User: The target is a bacterial DUF86 domain-containing protein: MNARRLRQLDYVGHMIDAIRLVHGYVEGTSREEFFADRKTQQAVILNILVLGEAATQLGNAYPEWAEQHSEVPWRSMRGMRNRLAHGYFEINLEVVWDTIKMSLPELEEKLAKVLHETPYREDL

The starting nanobody, numbered sequentially rather than by an antibody scheme, is: QVQLQESGGGLVQPGGSLRLSCAASGFSFGSLLMSWVRQAPGEGREWVSSITWSNGRTFYAKSVKGRFTIARDNVKNTLYLLMDSLKSDDTAVYYCAKVYLESSRVRVSWGQGTQVTVSS

Co-folded model of the target and the binder:
């Protein structure tokens, strides 16, 4: 009946995809250019919200699996979603920029590793 | 329908080098990354290295870091694995894999593998 329920790795894939989009949007963009570009700001923020929502859904659907992969900061990702969702008019663009430059690259590496360290036996 | 074909395996002495190639063809949505995965006799598959689709970030298993280099040539649509300082423990069948999203699901396409044998 509900054949389309996402598995743990499907959520991880969506997280990596959201990070990929953010990197593409700011490629070649300076901090000053980002602060002046409302369209790009909104596109980035949307994908950070997607990232947080995917982490929330994964944690709700597969709590034990998420605990087994504690190298990924699932709780921090959920908190980022809540901060952005509640504070649109108070979104600190400097925090967003720092997230893009300092947090997302590390997160992408951890997610990529989790994706490949989890057995793909049903996919082989 | 992504199709992958590896080449470049062979027999090499310890300390030697090899370059593996993986020619990719076909279409996929939502490309996430490409990887090398190896399987030694009697063992499960072991992740070796990945390169992200988005910006070419590279990641390596601890056992190969500093010795192996993954690279992607987007013009030739080819993934490479440069293997230096080979050890007997690197003996395995090496598979190329492409990981992508399709209909909100993670899919993996695999090549047929290429044998690497490191022996004196």
């Amino acid at each position: 009946m509900n054949a389309r329920r996402l598995r743990q790795l499907d959520y991880v894939g969506h997280m990596i995809d959201a990070i990929r989009l953010v990197h593409g949007y700011v490629e070649g963009t300076s901090r000053e250019e980002f602060f002046a570009d409302r369209k790009t700001q909104q596109a980035v923020i949307l994908n950070i919200l997607v990232l947080g929502e995917a982490a929330t859904q994964l944690g709700n659907a597969y709590p034990e699996w998420a605990e087994q992969h504690s190298e990924v900061p699932w709780r921090s990702m959920r908190g980022m979603r809540n901060r952005l969702a509640h504070g649109y008019f108070e979104i600190n663009l400097e925090v967003v920029w720092d997230t893009i430059k300092m947090s997302l690259p590390e997160l992408e590496e951890k997610l990529a590793k989790v994706l490949h360290e989890t057995p793909y036996r049903e996919d082989l | 329908q992504v199709q992958l074909q590896e080449s470049g395996g062979g027999l090499v002495q310890p300390g030697g080098s090899l370059r593996l190639s993986c020619a990719a063809s076909g279409f996929s949505f939502g490309s996430l990354l490409m990887s090398w995965v190896r399987q030694a006799p009697g063992e499960g598959r072991e992740w070796v290295s990945s390169i992200t689709w988005s910006n070419g970030r590279t990641f390596y298993a601890k056992s190969v870091k500093g010795r192996f280099t993954i690279a992607r040539d987007n013009v030739k649509n080819t993934l490479y694995l440069l293997m230096d300082s080979l050890k007997s423990d690197d003996t395995a069948v090496y598979y190329c894999a492409k990981v992508y999203l399709e209909s909100s699901r993670v899919r993996v396409s695999w090549g047929q593998g290429t044998q690497v044998t490191v022996s004196s």

Every structure and effect on binding here is a computed prediction, not a measurement.

What happens with Leu33Ile + Ser50Gln + Arg105Gly? The binder's Leu33 in CDR1 rests on target Leu115 and His116, Ser50 in CDR2 grazes His116, and Arg105 in CDR3 forms a salt bridge with target Asp10.

Model: Predicted affinity falls sharply, so the starting design remains the parent, the best design so far on which each mutant is built. The mutant has no reliable pose. Glycine cannot keep the salt bridge, but the other mutations may contribute too.

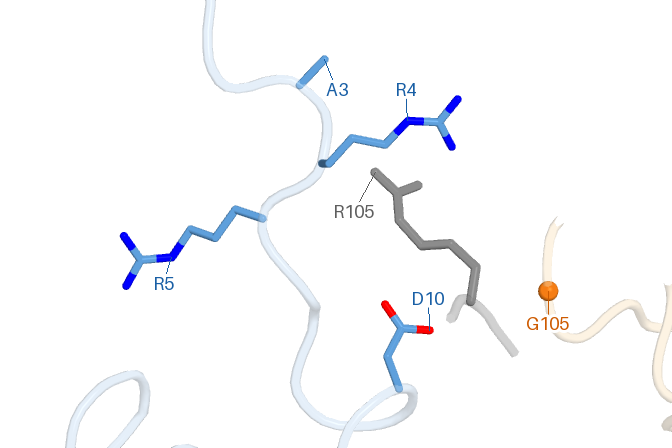
Arg105Gly overlaid on the parent's pose near target Arg4, Arg5 and Asp10, with the old side chain gray, the new residue orange and target residues blue. In every panel, a dashed line is a polar contact in that particular model; the text follows the consensus of the predictions, so the two can differ.

User: What about Arg57Pro? This CDR2 arginine only brushes target Pro105 and Glu109.

Model: It ranks far lower and cannot be placed confidently on the target. Proline restricts the backbone and removes an amide hydrogen, so it may distort CDR2.

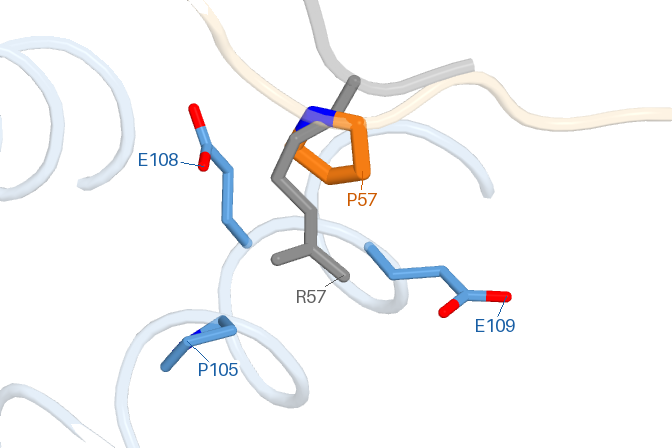
Arg57Pro overlaid on the parent's pose near target Pro105, Glu108 and Glu109.

User: How does Ser31Asp + Leu32Tyr + Leu33Asn fare in CDR1? Ser31 grazes target Arg20, Leu32 lies against target Gly13, Ile16 and Asp17, and Leu33 meets target Leu115 and His116.

Model: Predicted affinity falls steeply, leaving no dependable pose. Replacing both leucines with more polar residues, one of them bulkier, may spoil their fit against the target's helices.

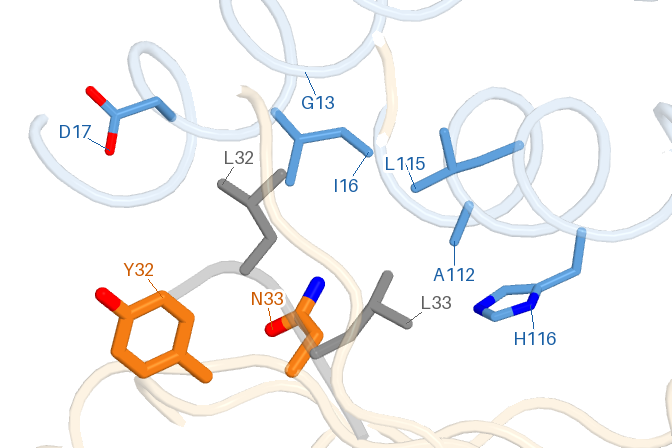
Leu33Asn and Leu32Tyr overlaid near target Gly13, Ile16, Asp17, Leu115 and His116.

User: And Leu32Gly alone, at the leucine covering target Gly13, Ile16 and Asp17?

Model: This ranks far lower, with no trustworthy placement. A glycine in a helix, like target Gly13, leaves a shallow hollow that a partner's side chain can fill. Removing the leucine probably uncovers that patch and loosens CDR1.

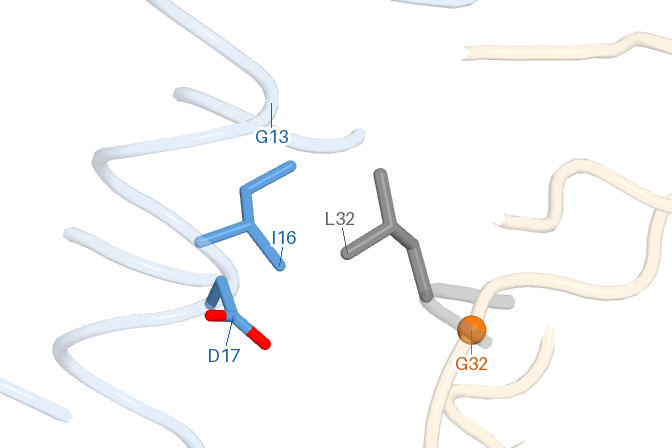
Leu32Gly overlaid near target Gly13, Ile16 and Asp17.

User: What does Leu32Phe + Leu33Gly + Arg105Phe do? The leucines sit around target Gly13 and Leu115 respectively, while Arg105 pairs with target Asp10.

Model: There is a large fall in predicted affinity, and the pose is uncertain. Lost packing at 33, lost charge at 105 and crowding at 32 are all plausible causes.

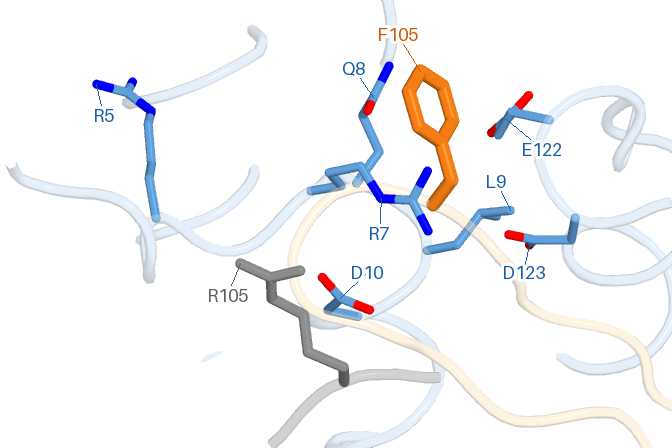
Arg105Phe overlaid near target Arg5, Arg7, Leu9 and Asp10.

User: What about Ser50Asn, where the CDR2 serine lightly touches target His116?

Model: The mutant ranks far lower and has no clear binding position. Both amides tried here are larger than serine, so space may be tight, although glutamine came with other mutations.

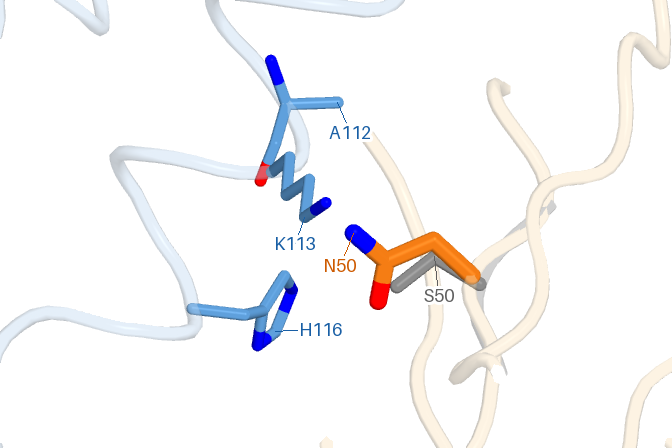
Ser50Asn overlaid near target Ala112, Lys113 and His116.

User: And Asn55Ala? This CDR2 asparagine makes only glancing contact with target Glu108.

Model: Predicted affinity falls a long way, and no reliable complex emerges. So faint a contact does not explain the loss.

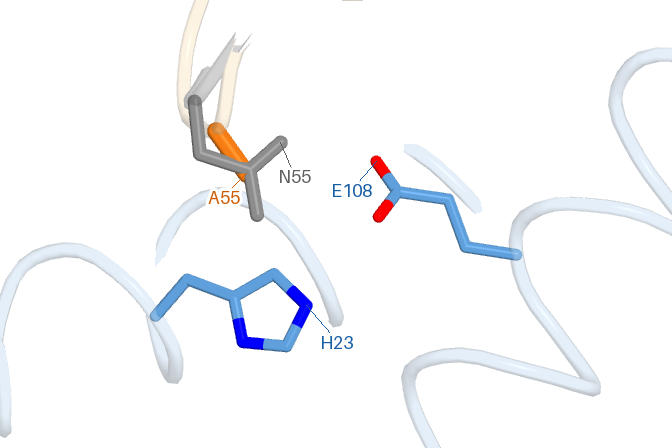
Asn55Ala overlaid near target His23 and Glu108.

User: How about Leu33Met + Arg57Val + Val106Gln? Leu33 contacts target Leu115 and His116, Arg57 skims target Pro105 and Glu109, and Val106 in CDR3 has a backbone hydrogen bond to target Asp10.

Model: It ranks far lower, with its placement unresolved. Glutamine could in principle keep a backbone bond, so altered side-chain shape or polarity at any of these sites may be responsible.

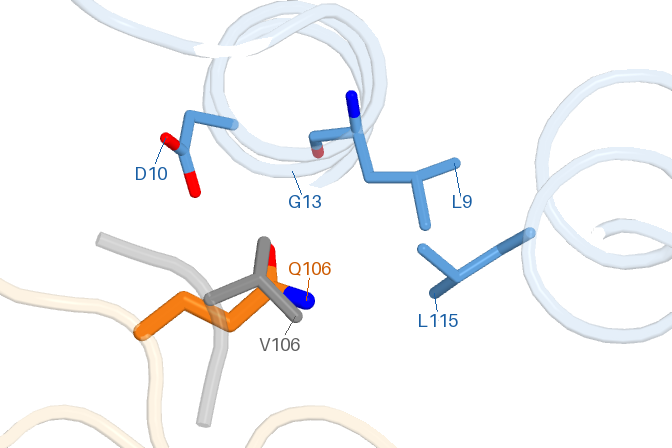
Val106Gln overlaid near target Leu9, Asp10, Gly13 and Leu115.

User: What comes of Leu33Ser + Ser35Leu + Ser54Gln? Leu33 leans on target Leu115 and His116, and Ser35 in CDR1 has no steady contact. Ser54 in CDR2 touches target Arg20 and hydrogen-bonds to target Glu108.

Model: Predicted affinity falls heavily, without a credible pose. Serine may give up useful nonpolar packing at 33, but Leu33 has only been changed alongside other residues, so its importance remains an inference.

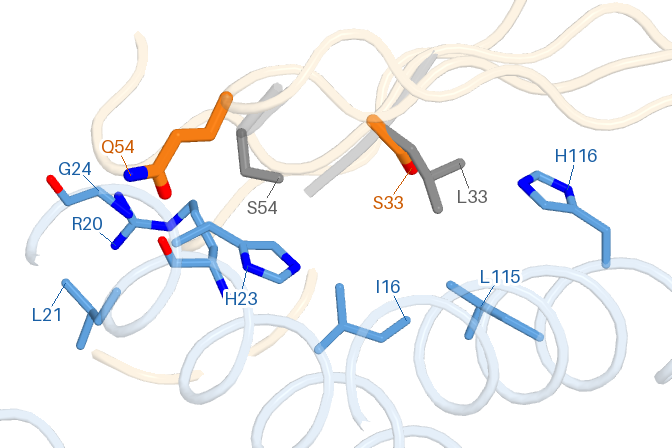
Leu33Ser and Ser54Gln overlaid near target Ile16, Arg20, Leu115 and His116.

User: What about Val108Ile? This CDR3 valine rests against target Tyr120.

Model: Predicted affinity rises, and this mutant becomes the parent. The pose shifts, leaving Ile108 just brushing target Leu115. The binder's Ser35 and framework Val37 now meet target His116, and framework Trp47 reaches target Lys113, while Phe59 leaves target Ala112. The gain probably comes from this reseating more than from the added carbon's own contact.

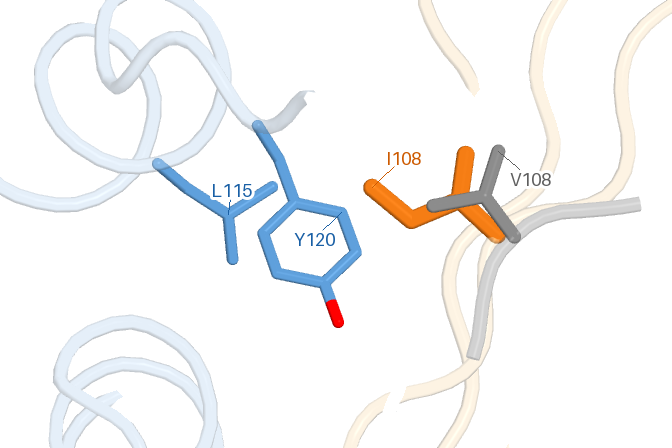
Val108Ile with target Leu115 and Tyr120.

User: And Leu101Lys? The CDR3 leucine lies across target Gly13, His14 and Asp17.

Model: It ranks higher and is carried forward with Ile108. Lys101 keeps contact with His14 and Asp17 and adds a salt bridge to Asp17, while the binder's Val99 gains contact with target His116. Lysine likely suits this spot because its hydrocarbon stem can still pack while its charged tip pairs with the acid.

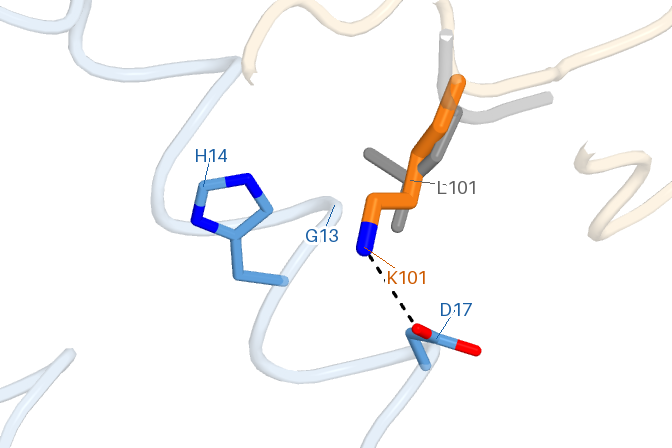
Leu101Lys with target Gly13, His14 and Asp17.

User: How does Leu32Asn + Leu33His + Ser104Pro compare? In this parent, Leu32 touches target Gly13 and Asp17, Leu33 touches target Ile16, and Ser104 in CDR3 has a backbone hydrogen bond to target His14.

Model: It ranks far lower, and its pose cannot be trusted. Polar replacements may weaken the CDR1 packing, and proline may disturb the backbone bond.

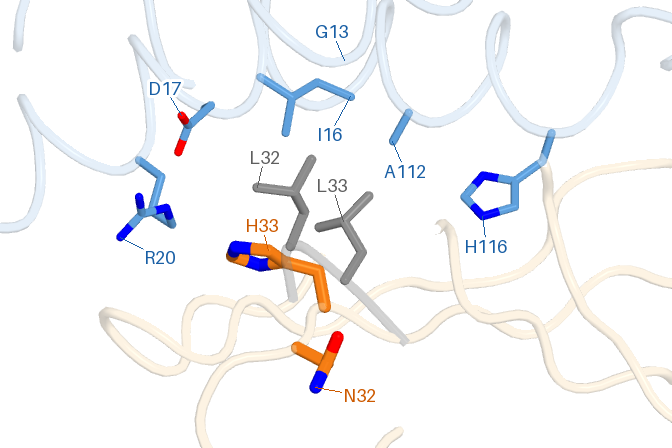
Leu33His and Leu32Asn overlaid near target Gly13, Ile16 and Asp17.

User: What about Thr52Tyr + Val99Trp + Arg105Asp? Thr52 in CDR2 grazes target Glu108, and Val99 in CDR3 sits against target Leu115 and His116. Arg105 bridges to target Asp10 while touching the target's similarly charged Arg7.

Model: Predicted affinity falls drastically, with no convincing pose. The large aromatic rings may not fit, and aspartate would put a negative charge near Asp10. These effects cannot be separated.

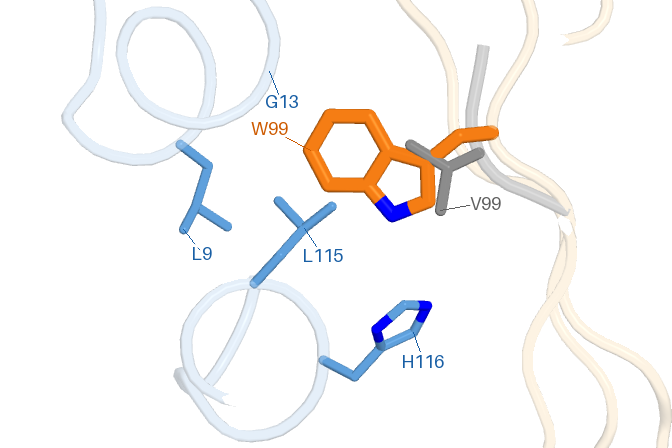
Val99Trp overlaid near target Leu9, Gly13, Leu115 and His116.

User: And Ala97Gln, at the base of CDR3, where alanine just reaches target His116?

Model: This mutant ranks far lower. Gln97 hydrogen-bonds to the backbone of target Leu115, but the pose moves. The binder's Ser35 loses its hydrogen bond to His116, and Trp47 loses its contact with target Glu109 and its backbone bond to target Glu117. Fitting the longer side chain apparently costs more than the new bond returns.

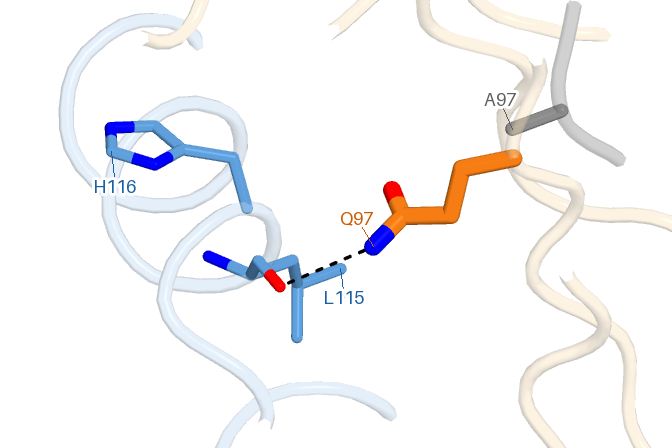
Ala97Gln with target Leu115 and His116.

User: What happens with Arg57Leu + Lys101Leu + Ile108Val? Arg57 now lies against target His23, hydrogen-bonds to it and forms a salt bridge with target Glu108. Lys101 touches target His14 and pairs with Asp17, and Ile108 contacts target Leu115.

Model: Predicted affinity falls, so the parent stays. In a shifted pose, Leu57 meets target Glu109, Leu101 covers target Gly13, His14 and Asp17, and Val108 meets target Pro119. Both CDR1 leucines gain contact with target Leu115, but Ser35 and Val37 leave target His116. Undoing two favorable mutations plausibly hurts, and losing the Arg57 salt bridge may add to that.

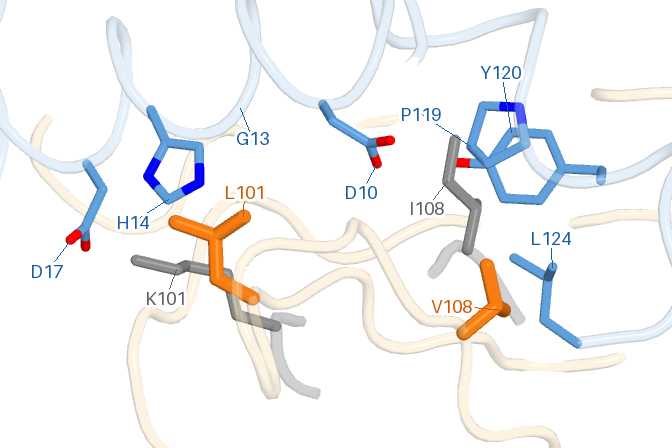
Lys101Leu and Ile108Val with target Gly13, His14, Asp17, Pro119 and Tyr120.

User: How about Gly30Thr + Ser54Asp + Asn55Leu? Gly30 in CDR1 has no steady contact, Ser54 now grazes target Arg20, and Asn55 skims target His23 and Glu27.

Model: The mutant ranks higher, and all three mutations pass into the parent. Asp54 forms a salt bridge with Arg20, Leu55 settles against His23 and Glu27, and Thr30 lightly touches target Asp17 and Arg20. Ile108 also reaches target Leu9, while Trp47 loses target Glu109 and Glu117. The charge pair and fuller packing are likely contributors, though no mutation is tested alone.

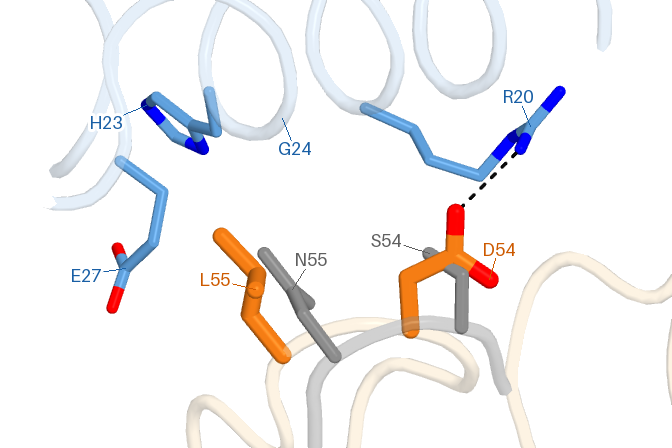
Asn55Leu and Ser54Asp with target Arg20, His23, Gly24 and Glu27.

User: What does Thr30Ile + Leu55Asn + Lys101Leu do? Thr30 brushes target Asp17 and Arg20, Leu55 rests on target His23 and Glu27, and Lys101 contacts target His14 and bridges to Asp17.

Model: Predicted affinity falls sharply. The binder shifts, leaving Ile30 and Leu101 without steady contacts and Asn55 grazing target Glu53. Leu33 loses target Ala112, and Val106 loses a backbone bond to target Arg7. Giving up the salt bridge and the Leu55 packing together may unseat the binder.

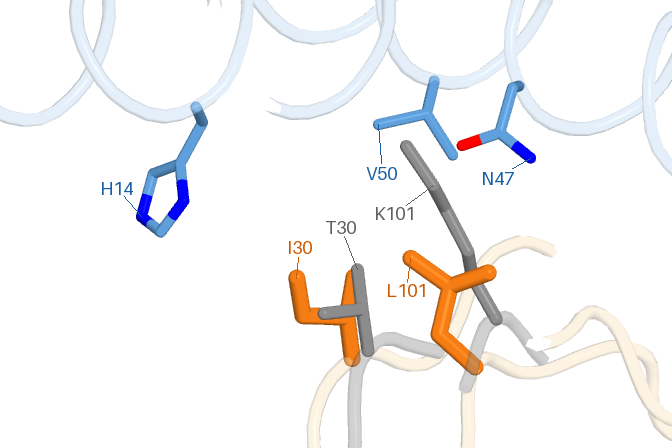
Lys101Leu and Thr30Ile near target His14, Asn47 and Val50, with the parent overlaid on the mutant's pose.

User: And Phe59Arg? This CDR2 phenylalanine lies against target Glu108 and Glu109.

Model: It ranks far lower, with no reliable pose. Although the nearby acids might seem to invite arginine, the ring probably packs against their hydrocarbon portions in a way that a flexible, charged side chain cannot match.

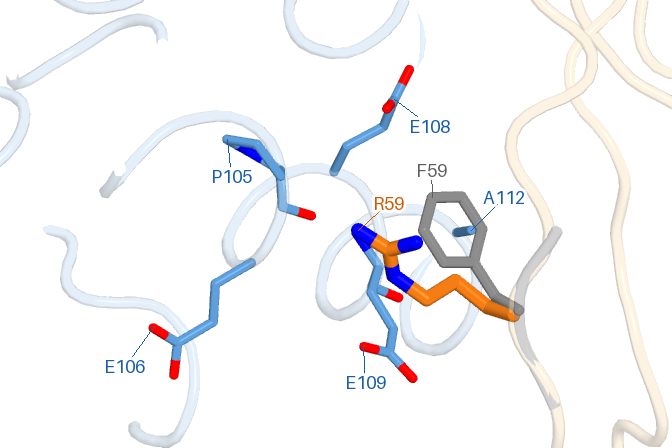
Phe59Arg overlaid near target Pro105, Glu108, Glu109 and Ala112.

User: Which design is best overall?

Model: The one carrying Gly30Thr + Ser54Asp + Asn55Leu + Leu101Lys + Val108Ile. It ranks far higher than the starting nanobody, and its interface is predicted with confidence.

Its sequence is: QVQLQESGGGLVQPGGSLRLSCAASGFSFTSLLMSWVRQAPGEGREWVSSITWDLGRTFYAKSVKGRFTIARDNVKNTLYLLMDSLKSDDTAVYYCAKVYKESSRVRISWGQGTQVTVSS

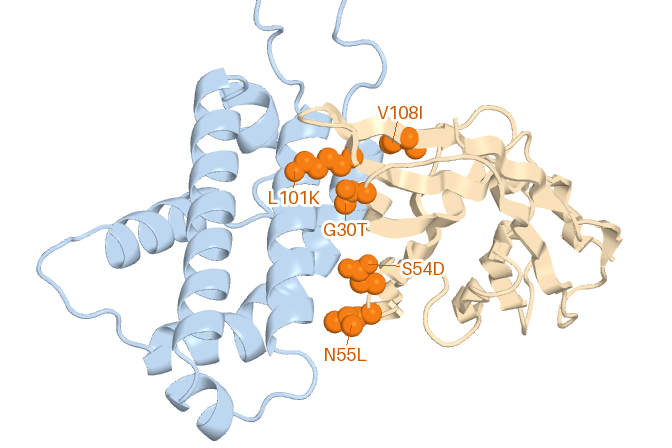
The whole final complex, with the target pale blue, the binder pale orange and side chains that differ from the start as orange spheres.

User: What does this target want from a binder?

Model: The predictions favor matched charges along its helices: binder Lys101 with target Asp17, Arg105 with Asp10, Asp54 with Arg20, and Arg57 with Glu108. Lys101 has the clearest support, since it raises predicted affinity on its own.

They also favor moderately sized nonpolar side chains. Leu32 covers target Gly13, Leu33 meets target Ile16 and Ala112, and Val99, Val106 and Ile108 gather around target Leu9 and Leu115. Leu55 and the Phe59 ring lie against the target's His23 and Glu27, and Glu108 and Glu109, respectively. Ser35, Val37 and Trp47 surround target His116, while Ser104 and Val106 hold CDR3 through backbone hydrogen bonds to target His14, Arg7 and Asp10.

The predictions disfavor longer amide side chains at binder positions 50 and 97, glycine at 32, alanine at 55, proline at 57 and arginine at 59. Combined mutants also argue, less directly, against replacing Leu33 or Arg105. A new charge or hydrogen bond appears most useful when the packing around it is preserved.